# Side-chain replacements in a nanobody designed against a HepT-like protein

The target was the HepT-like ribonuclease domain-containing protein from Brevibacterium.

Target sequence: MDFDRANIRTELRAILRRTQSVAATAREEFSDGTASYDIAGIAIIRLASLTERAEFAIWMKLLTKDEVLSIRATRNIVAHAGYASMDDDRFWDTVTKRVPELIERLLSSEE

Starting nanobody, numbered sequentially along the chain: ELQLVESGGGLVQAGGSLTVSCAASGFTLSRYIMHWSRQAPGKERELVATIFLFGITKYADTVKGRFTISRDNAKNTLYLQMNSLKPEDTAMYYCARSEPRDSDKLYWGQGTQVTVSG

Folding the sequences together gives this model.
């Protein structure tokens, strides 16, 4: 396993830990201005950034194009502070369920 | 077999509202990025609205604030709610599904005609 692959794996695990931190909080406390909301935003930003790295190419094959486009669309809302357009229930579901499942798929493919 | 069947089009007065529907079969609608596009006579198809896997939506500037894309996963149906309709909105409206292996390719329905008068 080369250095770049190890770095990508480390980042995936760090993102997963962030999503788990959010999932450990109450949905009712998940709104703009809270720590779990900021952590969810950072998790999405870092994941979208990974999909844009050249060394991530081998993992891109495990994502559908729709998954990649949807991650990047969510990052654009988060990065531009467009939270008035954010559906908080869907954002919660994305971060606490959809993203962890996606990351686990990526991590299980290391062989 | 993959099918997209649009319905709900019709004649409506300027300033009015209309909802068009797209019933999907042969695939689970919520697993794909879905689009509404339109084509007026003599013009190219124009992307109108997009709904992404995680519920984020995007709209063409010409319809932003007036149109809403949504889906009902239980009915496997995509919707376009059109408000404050203008004569310029007159077109054949098509729903489309993305192709996961080729982002430039879309699978299209047959279309439903929306005509805005007056």
């Amino acid at each position: 396993m080369d250095f770049d692959r190890a770095n990508i794996r480390t980042e995936l695990r760090a993102i997963l830990r962030r999503t788990q931190s959010v999932a450990a909080t109450a949905r009712e406390e998940f709104s703009d201005g809270t720590a779990s909301y900021d952590i969810a935003g950072i998790a999405i930003i870092r994941l979208a950034s990974l999909t844009e790295r050249a060394e991530f190419a081998i993992w891109m094959k495990l994502l559908t194009k729709d998954e990649v486009l949807s991650i990047r669309a969510t990052r654009n809302i988060v990065a531009h502070a467009g939270y008035a357009s954010m559906d908080d229930d869907r954002f919660w579901d994305t971060v606490t369920k959809r993203v962890p499942e996606l990351i686990e798929r990526l991590l299980s493919s290391e062989e | 077999e993959l099918q997209l069947v649009e319905s709900g089009g019709g004649l409506v007065q300027a300033g009015g509202s209309l909802t068009v529907s797209c019933a999907a079969s042969g695939f689970t609608l919520s697993r794909y990025i879905m689009h509404w596009s339109r084509q007026a006579p003599g013009k190219e198809r124009e992307l109108v609205a997009t709904i992404f896997l995680f519920g984020i939506t995007k709209y063409a500037d010409t319809v932003k604030g007036r149109f809403t894309i949504s889906r009902d996963n239980a009915k496997n149906t995509l919707y376009l709610q059109m408000n404050s309709l203008k004569p310029e909105d007159t077109a054949m409206y098509y729903c489309a599904r993305s192709e996961p292996r080729d982002s430039d390719k879309l699978y299209w329905g047959q279309g439903t005609q929306v005509t805005v008068s007056g």

All structures and binding effects described here were computed, and none was measured.

1. Predicted binding after D102E was about the same as for the starting design. D102, in the binder's CDR3 loop, had no consistent contact with the target, and the longer glutamate only grazed target K65. The charges were complementary, but so marginal an approach apparently added little, and the starting design was retained.

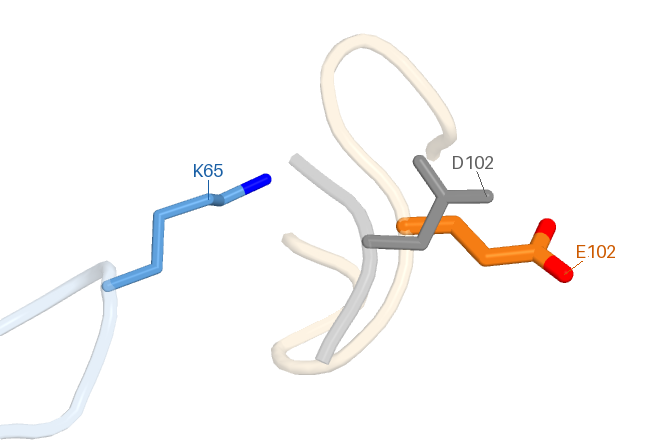
D102E near target K65, with the old side chain in gray, the new one in orange and the target residue in blue. Throughout, dashed lines are the polar contacts of just the one model drawn; only those that persist from model to model count as bonds in the text.

2. With I33K, the complex was predicted to form less readily, and the mutant was set aside. I33, in the binder's CDR1, had rested against target D66 and L69 and made a backbone hydrogen bond to D66. The lysine mutant could not be placed reliably on the target. Although a lysine might have paired with D66, its charge probably suited the nonpolar surface of L69 poorly.

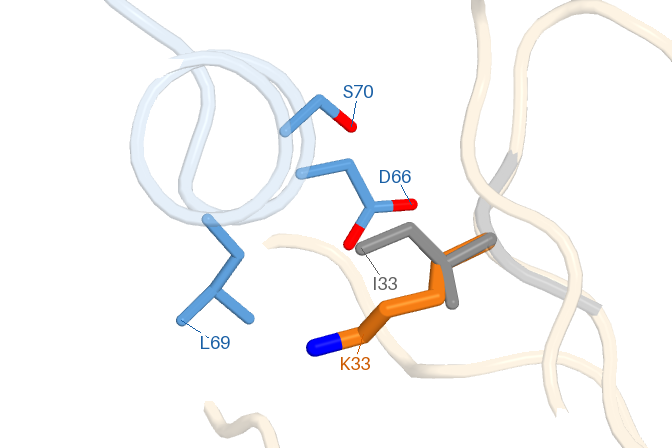
I33K laid onto the earlier design's pose, with target D66, L69 and S70.

3. The computed effect of I33T on binding, judged against the best design so far, was a reduction. No dependable bound arrangement emerged, so the new contacts were unknown. Threonine branches at the same carbon as isoleucine but is shorter and more polar, and it may have covered target D66 and L69 less well. The binder kept I33.

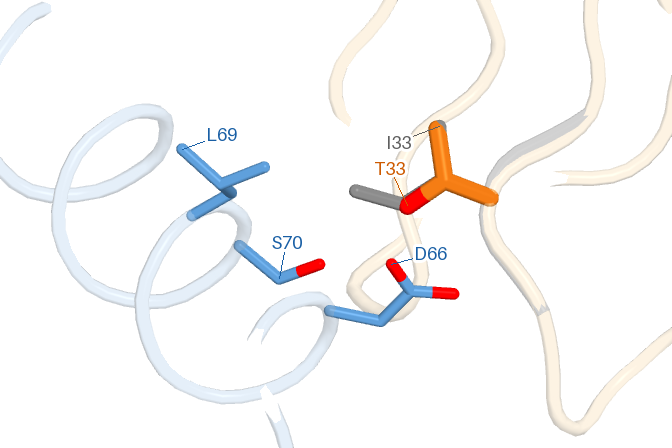
I33T superimposed on the earlier design's pose, beside target D66, L69 and S70.

4. Modelled binding after I33L was essentially unchanged. Leucine reproduced both the packing against target D66 and L69 and the backbone hydrogen bond to D66. This suggested that an aliphatic side chain of this size mattered more than the position of its branch. As leucine offered no advantage, it was not adopted.

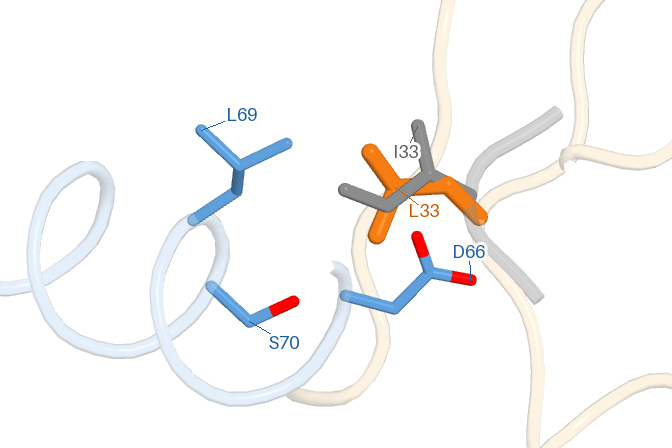
I33L with target D66, L69 and S70.

5. The S30D mutant was expected to form its complex more readily, and it became the best design so far. S30, in the binder's CDR1, had made no lasting contact with the target, whereas the aspartate came just within reach of target R98. Opposite charges attract without tight packing, which could explain a gain from so light a contact.

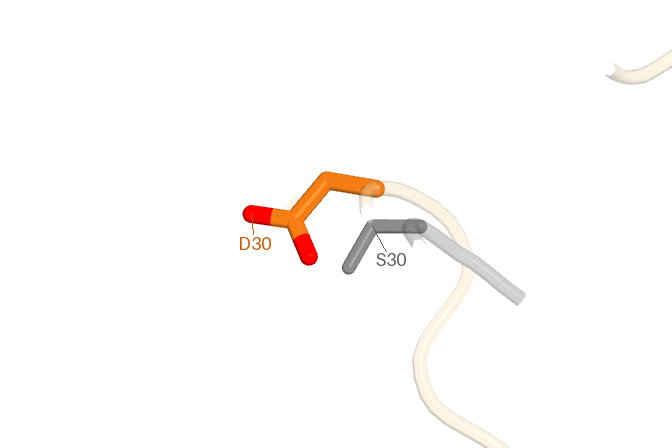
S30D, with no target residue near enough to be drawn.

6. Judged against the design carrying D30, the effect of I33V was a reduction in predicted binding. Isoleucine had lain against target D66 and L69, but the position of the valine mutant on the target was uncertain. Valine is nonpolar and branched like isoleucine but has one carbon fewer, so insufficient reach was a plausible cause. The replacement was dropped.

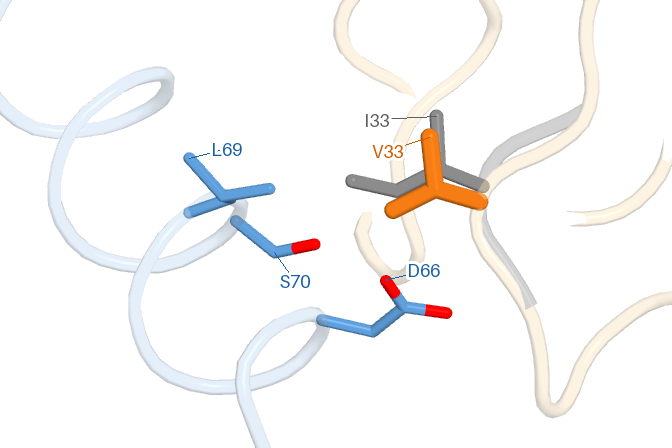
I33V beside target D66, L69 and S70.

7. Predicted binding after I56V was stronger, and V56 was carried forward with D30. I56, in the binder's CDR2, had packed against target A73, T74, I77 and M86. Valine kept the contacts with the helical residues A73, T74 and I77 and gave up M86. The smaller side chain may have fitted the helix more comfortably, although the contacts alone did not explain the gain.

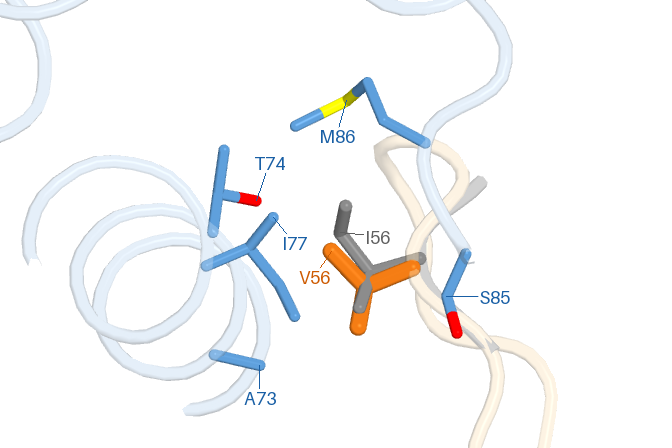
I56V among target A73, T74, I77, S85 and M86.

8. When I33V was made again, now in the design with D30 and V56, the complex was predicted to form far less readily. This time the contacts could be compared. Valine preserved the backbone hydrogen bond and packing with target D66 but no longer reached L69. That loss supported the inference that binder position 33 had to span both residues, and I33 stayed.

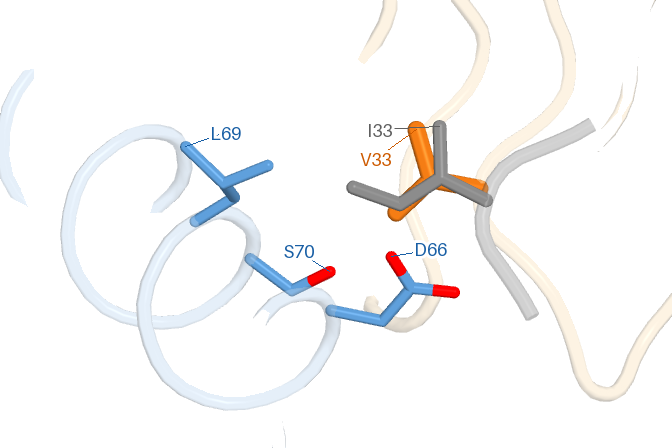
I33V in the design carrying D30 and V56, with target D66, L69 and S70.

9. The modelled effect of G55Q on binding was a large reduction relative to the best design so far. G55, in the binder's CDR2, had only brushed target S85 and R90. Glutamine packed against R90, and binder R71 no longer lay close to that similarly charged residue. Neither change accounted for the loss. Glycine allows backbone angles that are costly for other residues, so the loop may have depended on it for its shape, and it was retained.

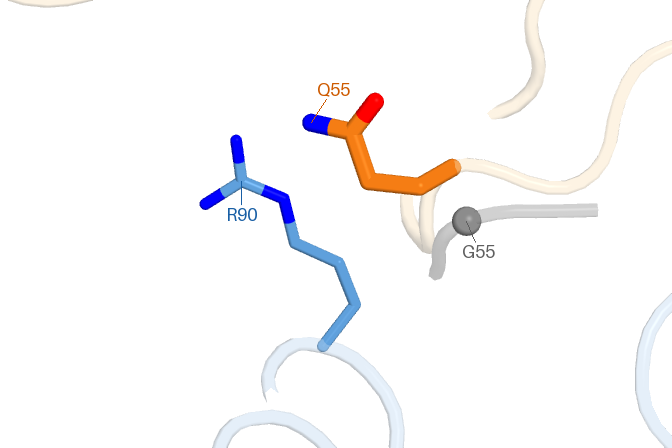
G55Q next to target R90.

10. Computed binding after S103Y was about the same. S103, in the binder's CDR3, had sat against target K65, whereas the much larger tyrosine made only glancing contact with it. Elsewhere, binder R31 came near target R105, another positive charge. The aromatic ring thus brought no evident benefit, and the serine remained.

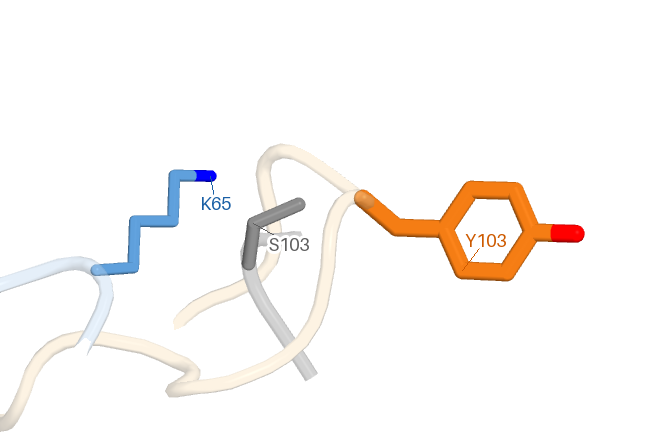
S103Y next to target K65.

11. With I33Y, the binder was predicted to form its complex much less readily, and the mutant was discarded. The packing of isoleucine against target D66 and L69 gave way to a complex with no well-defined geometry. The rigid, hydroxyl-bearing ring was probably too bulky for a site that had accommodated isoleucine and leucine.

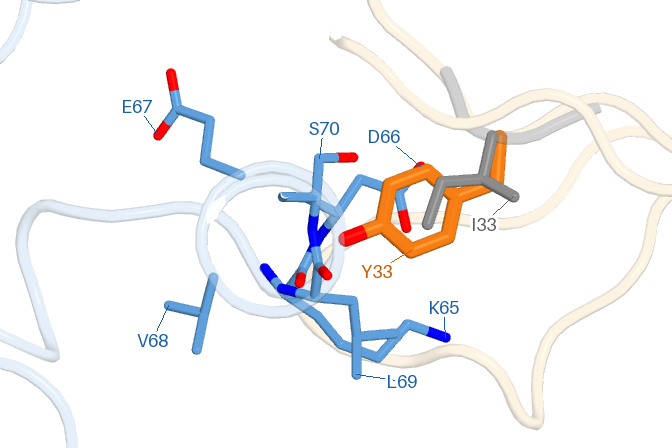
I33Y overlaid on the earlier design's pose, with target residues K65 through S70.

12. The predicted effect of F54S on binding, against the best design so far, was a large reduction. F54, in the binder's CDR2, had bridged two helical stretches of the target, touching S70 and I71 in one and T94 and R98 in the other. The serine mutant had no reliable placement. A small polar side chain presumably could not replace the broad packing surface of the ring, and F54 was kept.

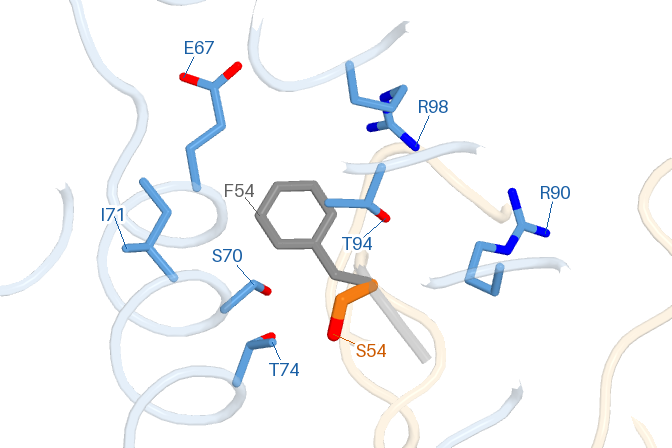
F54S laid onto the earlier design's pose, with target residues including S70, I71, T94 and R98.

13. Modelled binding after F54P was far weaker, and this mutant was also rejected. How it would sit on the target remained unresolved. Proline is largely nonpolar, but its compact ring was unlikely to extend from target S70 and I71 to T94 and R98 as phenylalanine had. It also restricts the backbone and may have distorted the binder's CDR2.

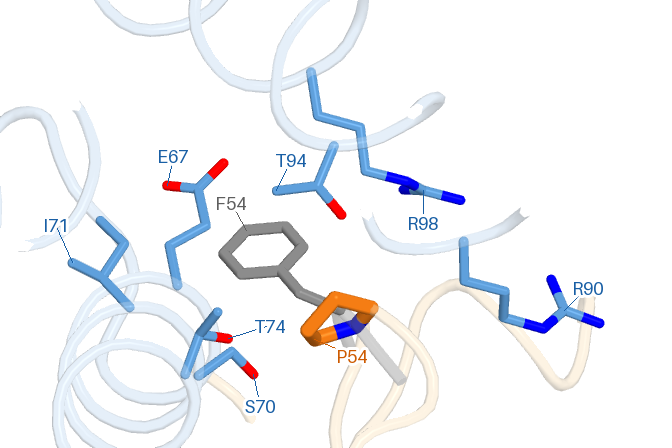
F54P with target residues including S70, I71, T94 and R98.

14. The L53N mutant was expected to associate with the target less readily and was not carried forward. L53, in the binder's CDR2, had packed against target D66, E67 and S70, with a backbone hydrogen bond to S70. Asparagine kept that bond and added a side-chain hydrogen bond to S70 and a backbone one to target R98, but it packed only against D66. Nearby, binder I51 gained packing with target R90, binder F52 a backbone hydrogen bond to R90, and binder F54 a contact with target E67. These additions apparently did not make up for the leucine's packing, perhaps because an amide must shed bound water to enter an interface.

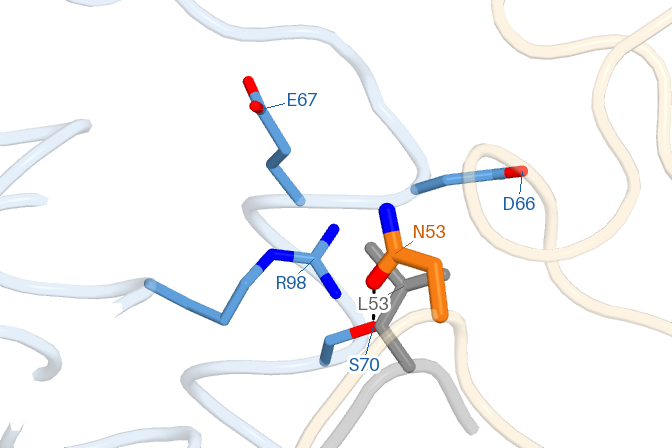
L53N among target D66, E67, S70 and R98.

15. The computed effect of R31S on binding was roughly neutral. R31, in the binder's CDR1, had held a positive charge near target R98. Serine removed that pairing and lightly touched target D66. Any repulsion had probably been mild, as it can be between flexible side chains in water, and the best design so far kept R31.

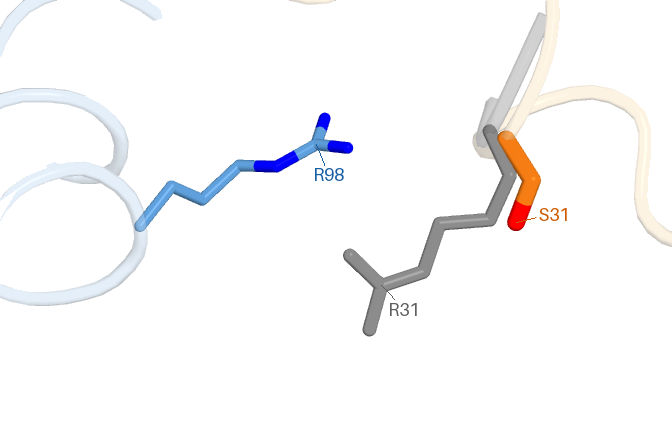
R31S near target R98.

16. Predicted binding after V56N was weaker, so the binder retained V56. Valine had packed against target A73, T74 and I77. Asparagine still met A73 and I77 but exchanged the packing at T74 for a hydrogen bond. As at binder position 53, a new polar bond seemed a poor trade for nonpolar contact, here on a largely hydrophobic patch of helix.

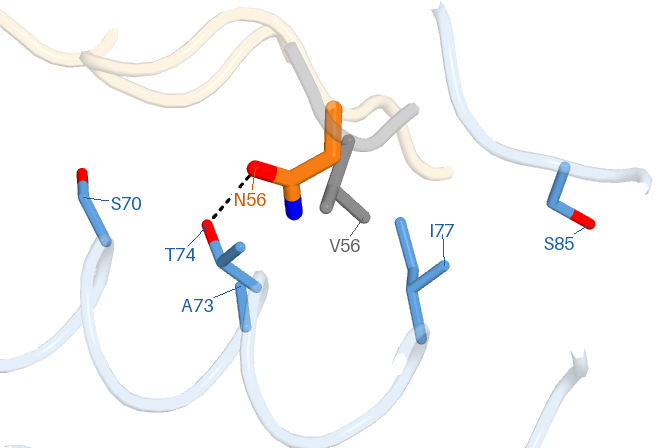
V56N with target S70, A73, T74, I77 and S85.

17. After I33W, the complex was predicted to form far less readily, and I33 was again retained. No trustworthy bound structure was obtained to compare with the isoleucine's contacts at target D66 and L69. Tryptophan is larger even than tyrosine, and the two results together suggested that there was too little room against this helix for a bulky aromatic ring.

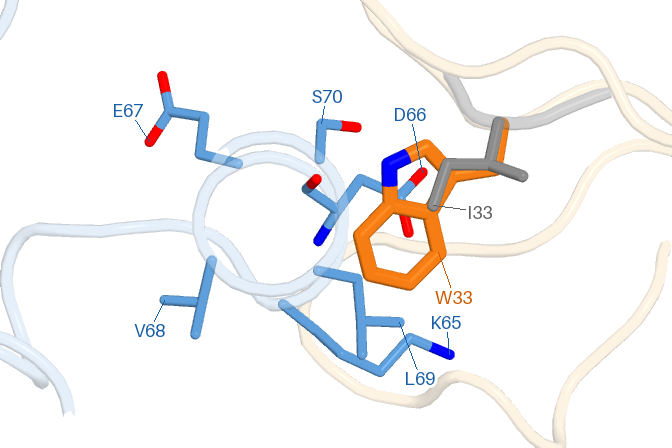
I33W superimposed on the earlier design's pose, with target residues K65 through S70.

18. The modelled effect of L53I on binding was a large improvement, and the mutant became the best design so far. Like leucine, isoleucine packed against target D66, E67 and S70 and made the backbone hydrogen bond to S70. The differences lay elsewhere: binder D104, in CDR3, gained a salt bridge with target K65, and binder framework residue R71 was no longer close to target R90. Moving the branch nearer the backbone may have adjusted how the nanobody sat, although the local contacts did not reveal how.

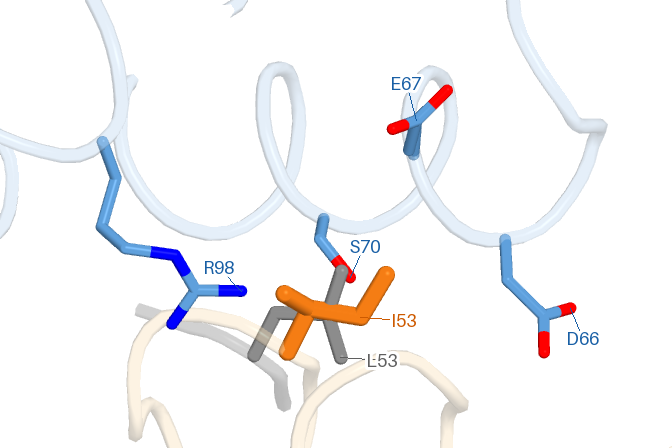
L53I among target D66, E67, S70 and R98.

19. Predicted binding after D30S, which restored the starting residue, was far weaker. In the best design so far, binder D30 had made both a backbone hydrogen bond and a salt bridge with target R98. Serine kept only the backbone bond, and the salt bridge between binder D104 and target K65 also disappeared. Together with mutant 5, this pointed to the negative charge as the useful feature of D30, which was retained.

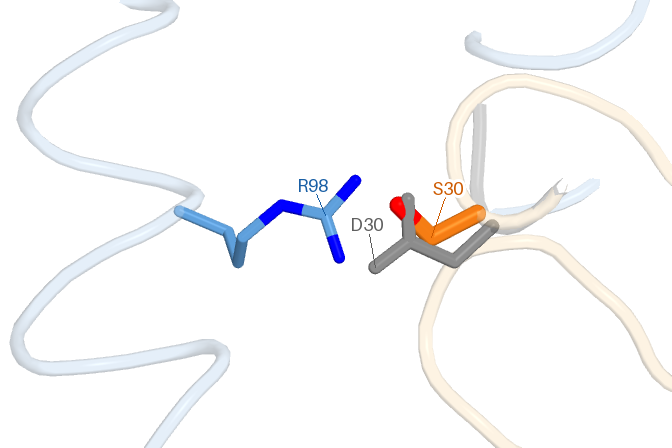
D30S beside target R98.

The best design overall carried S30D, L53I and I56V. Its interface was modelled with confidence, and its predicted binding was far stronger than that of the starting nanobody.

Final sequence: ELQLVESGGGLVQAGGSLTVSCAASGFTLDRYIMHWSRQAPGKERELVATIFIFGVTKYADTVKGRFTISRDNAKNTLYLQMNSLKPEDTAMYYCARSEPRDSDKLYWGQGTQVTVSG

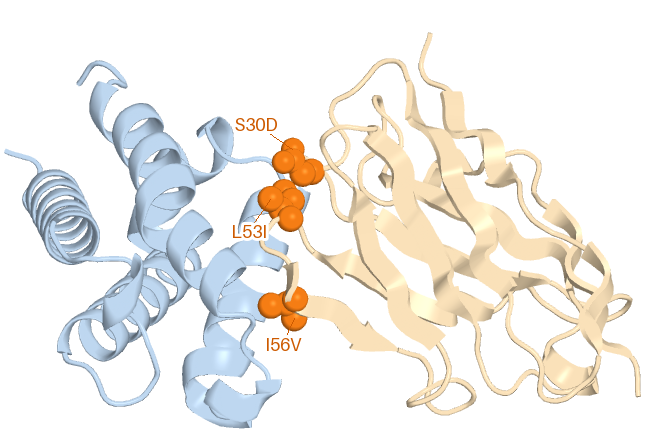
The whole final complex, with the target in pale blue, the binder in pale orange and the side chains that differ from the start as orange spheres.

For this target, the predictions favored closely sized nonpolar side chains along the helical surface from D66 to I77. Binder position 33 needed isoleucine or leucine to cover target D66 and L69. In the binder's CDR2, isoleucine was preferred at 53 against target D66, E67 and S70, phenylalanine at 54 between target S70, I71, T94 and R98, and valine at 56 against target A73, T74 and I77. Binder F52 also lay against target L69, S70 and A73, but no alternative was tried there.

Around this core, the predictions favored acidic partners for the target's basic residues, most clearly binder D30 for target R98. The salt bridge from binder D104 to target K65 accompanied the best predicted binding, though D104 itself was never replaced. The replacements tried at binder positions 31, 102 and 103 made little difference. The predictions argued against shorter, charged or aromatic residues at 33, serine or proline at 54, and glutamine in place of G55. They also disfavored asparagine at 53 or 56, even though it added hydrogen bonds to the target.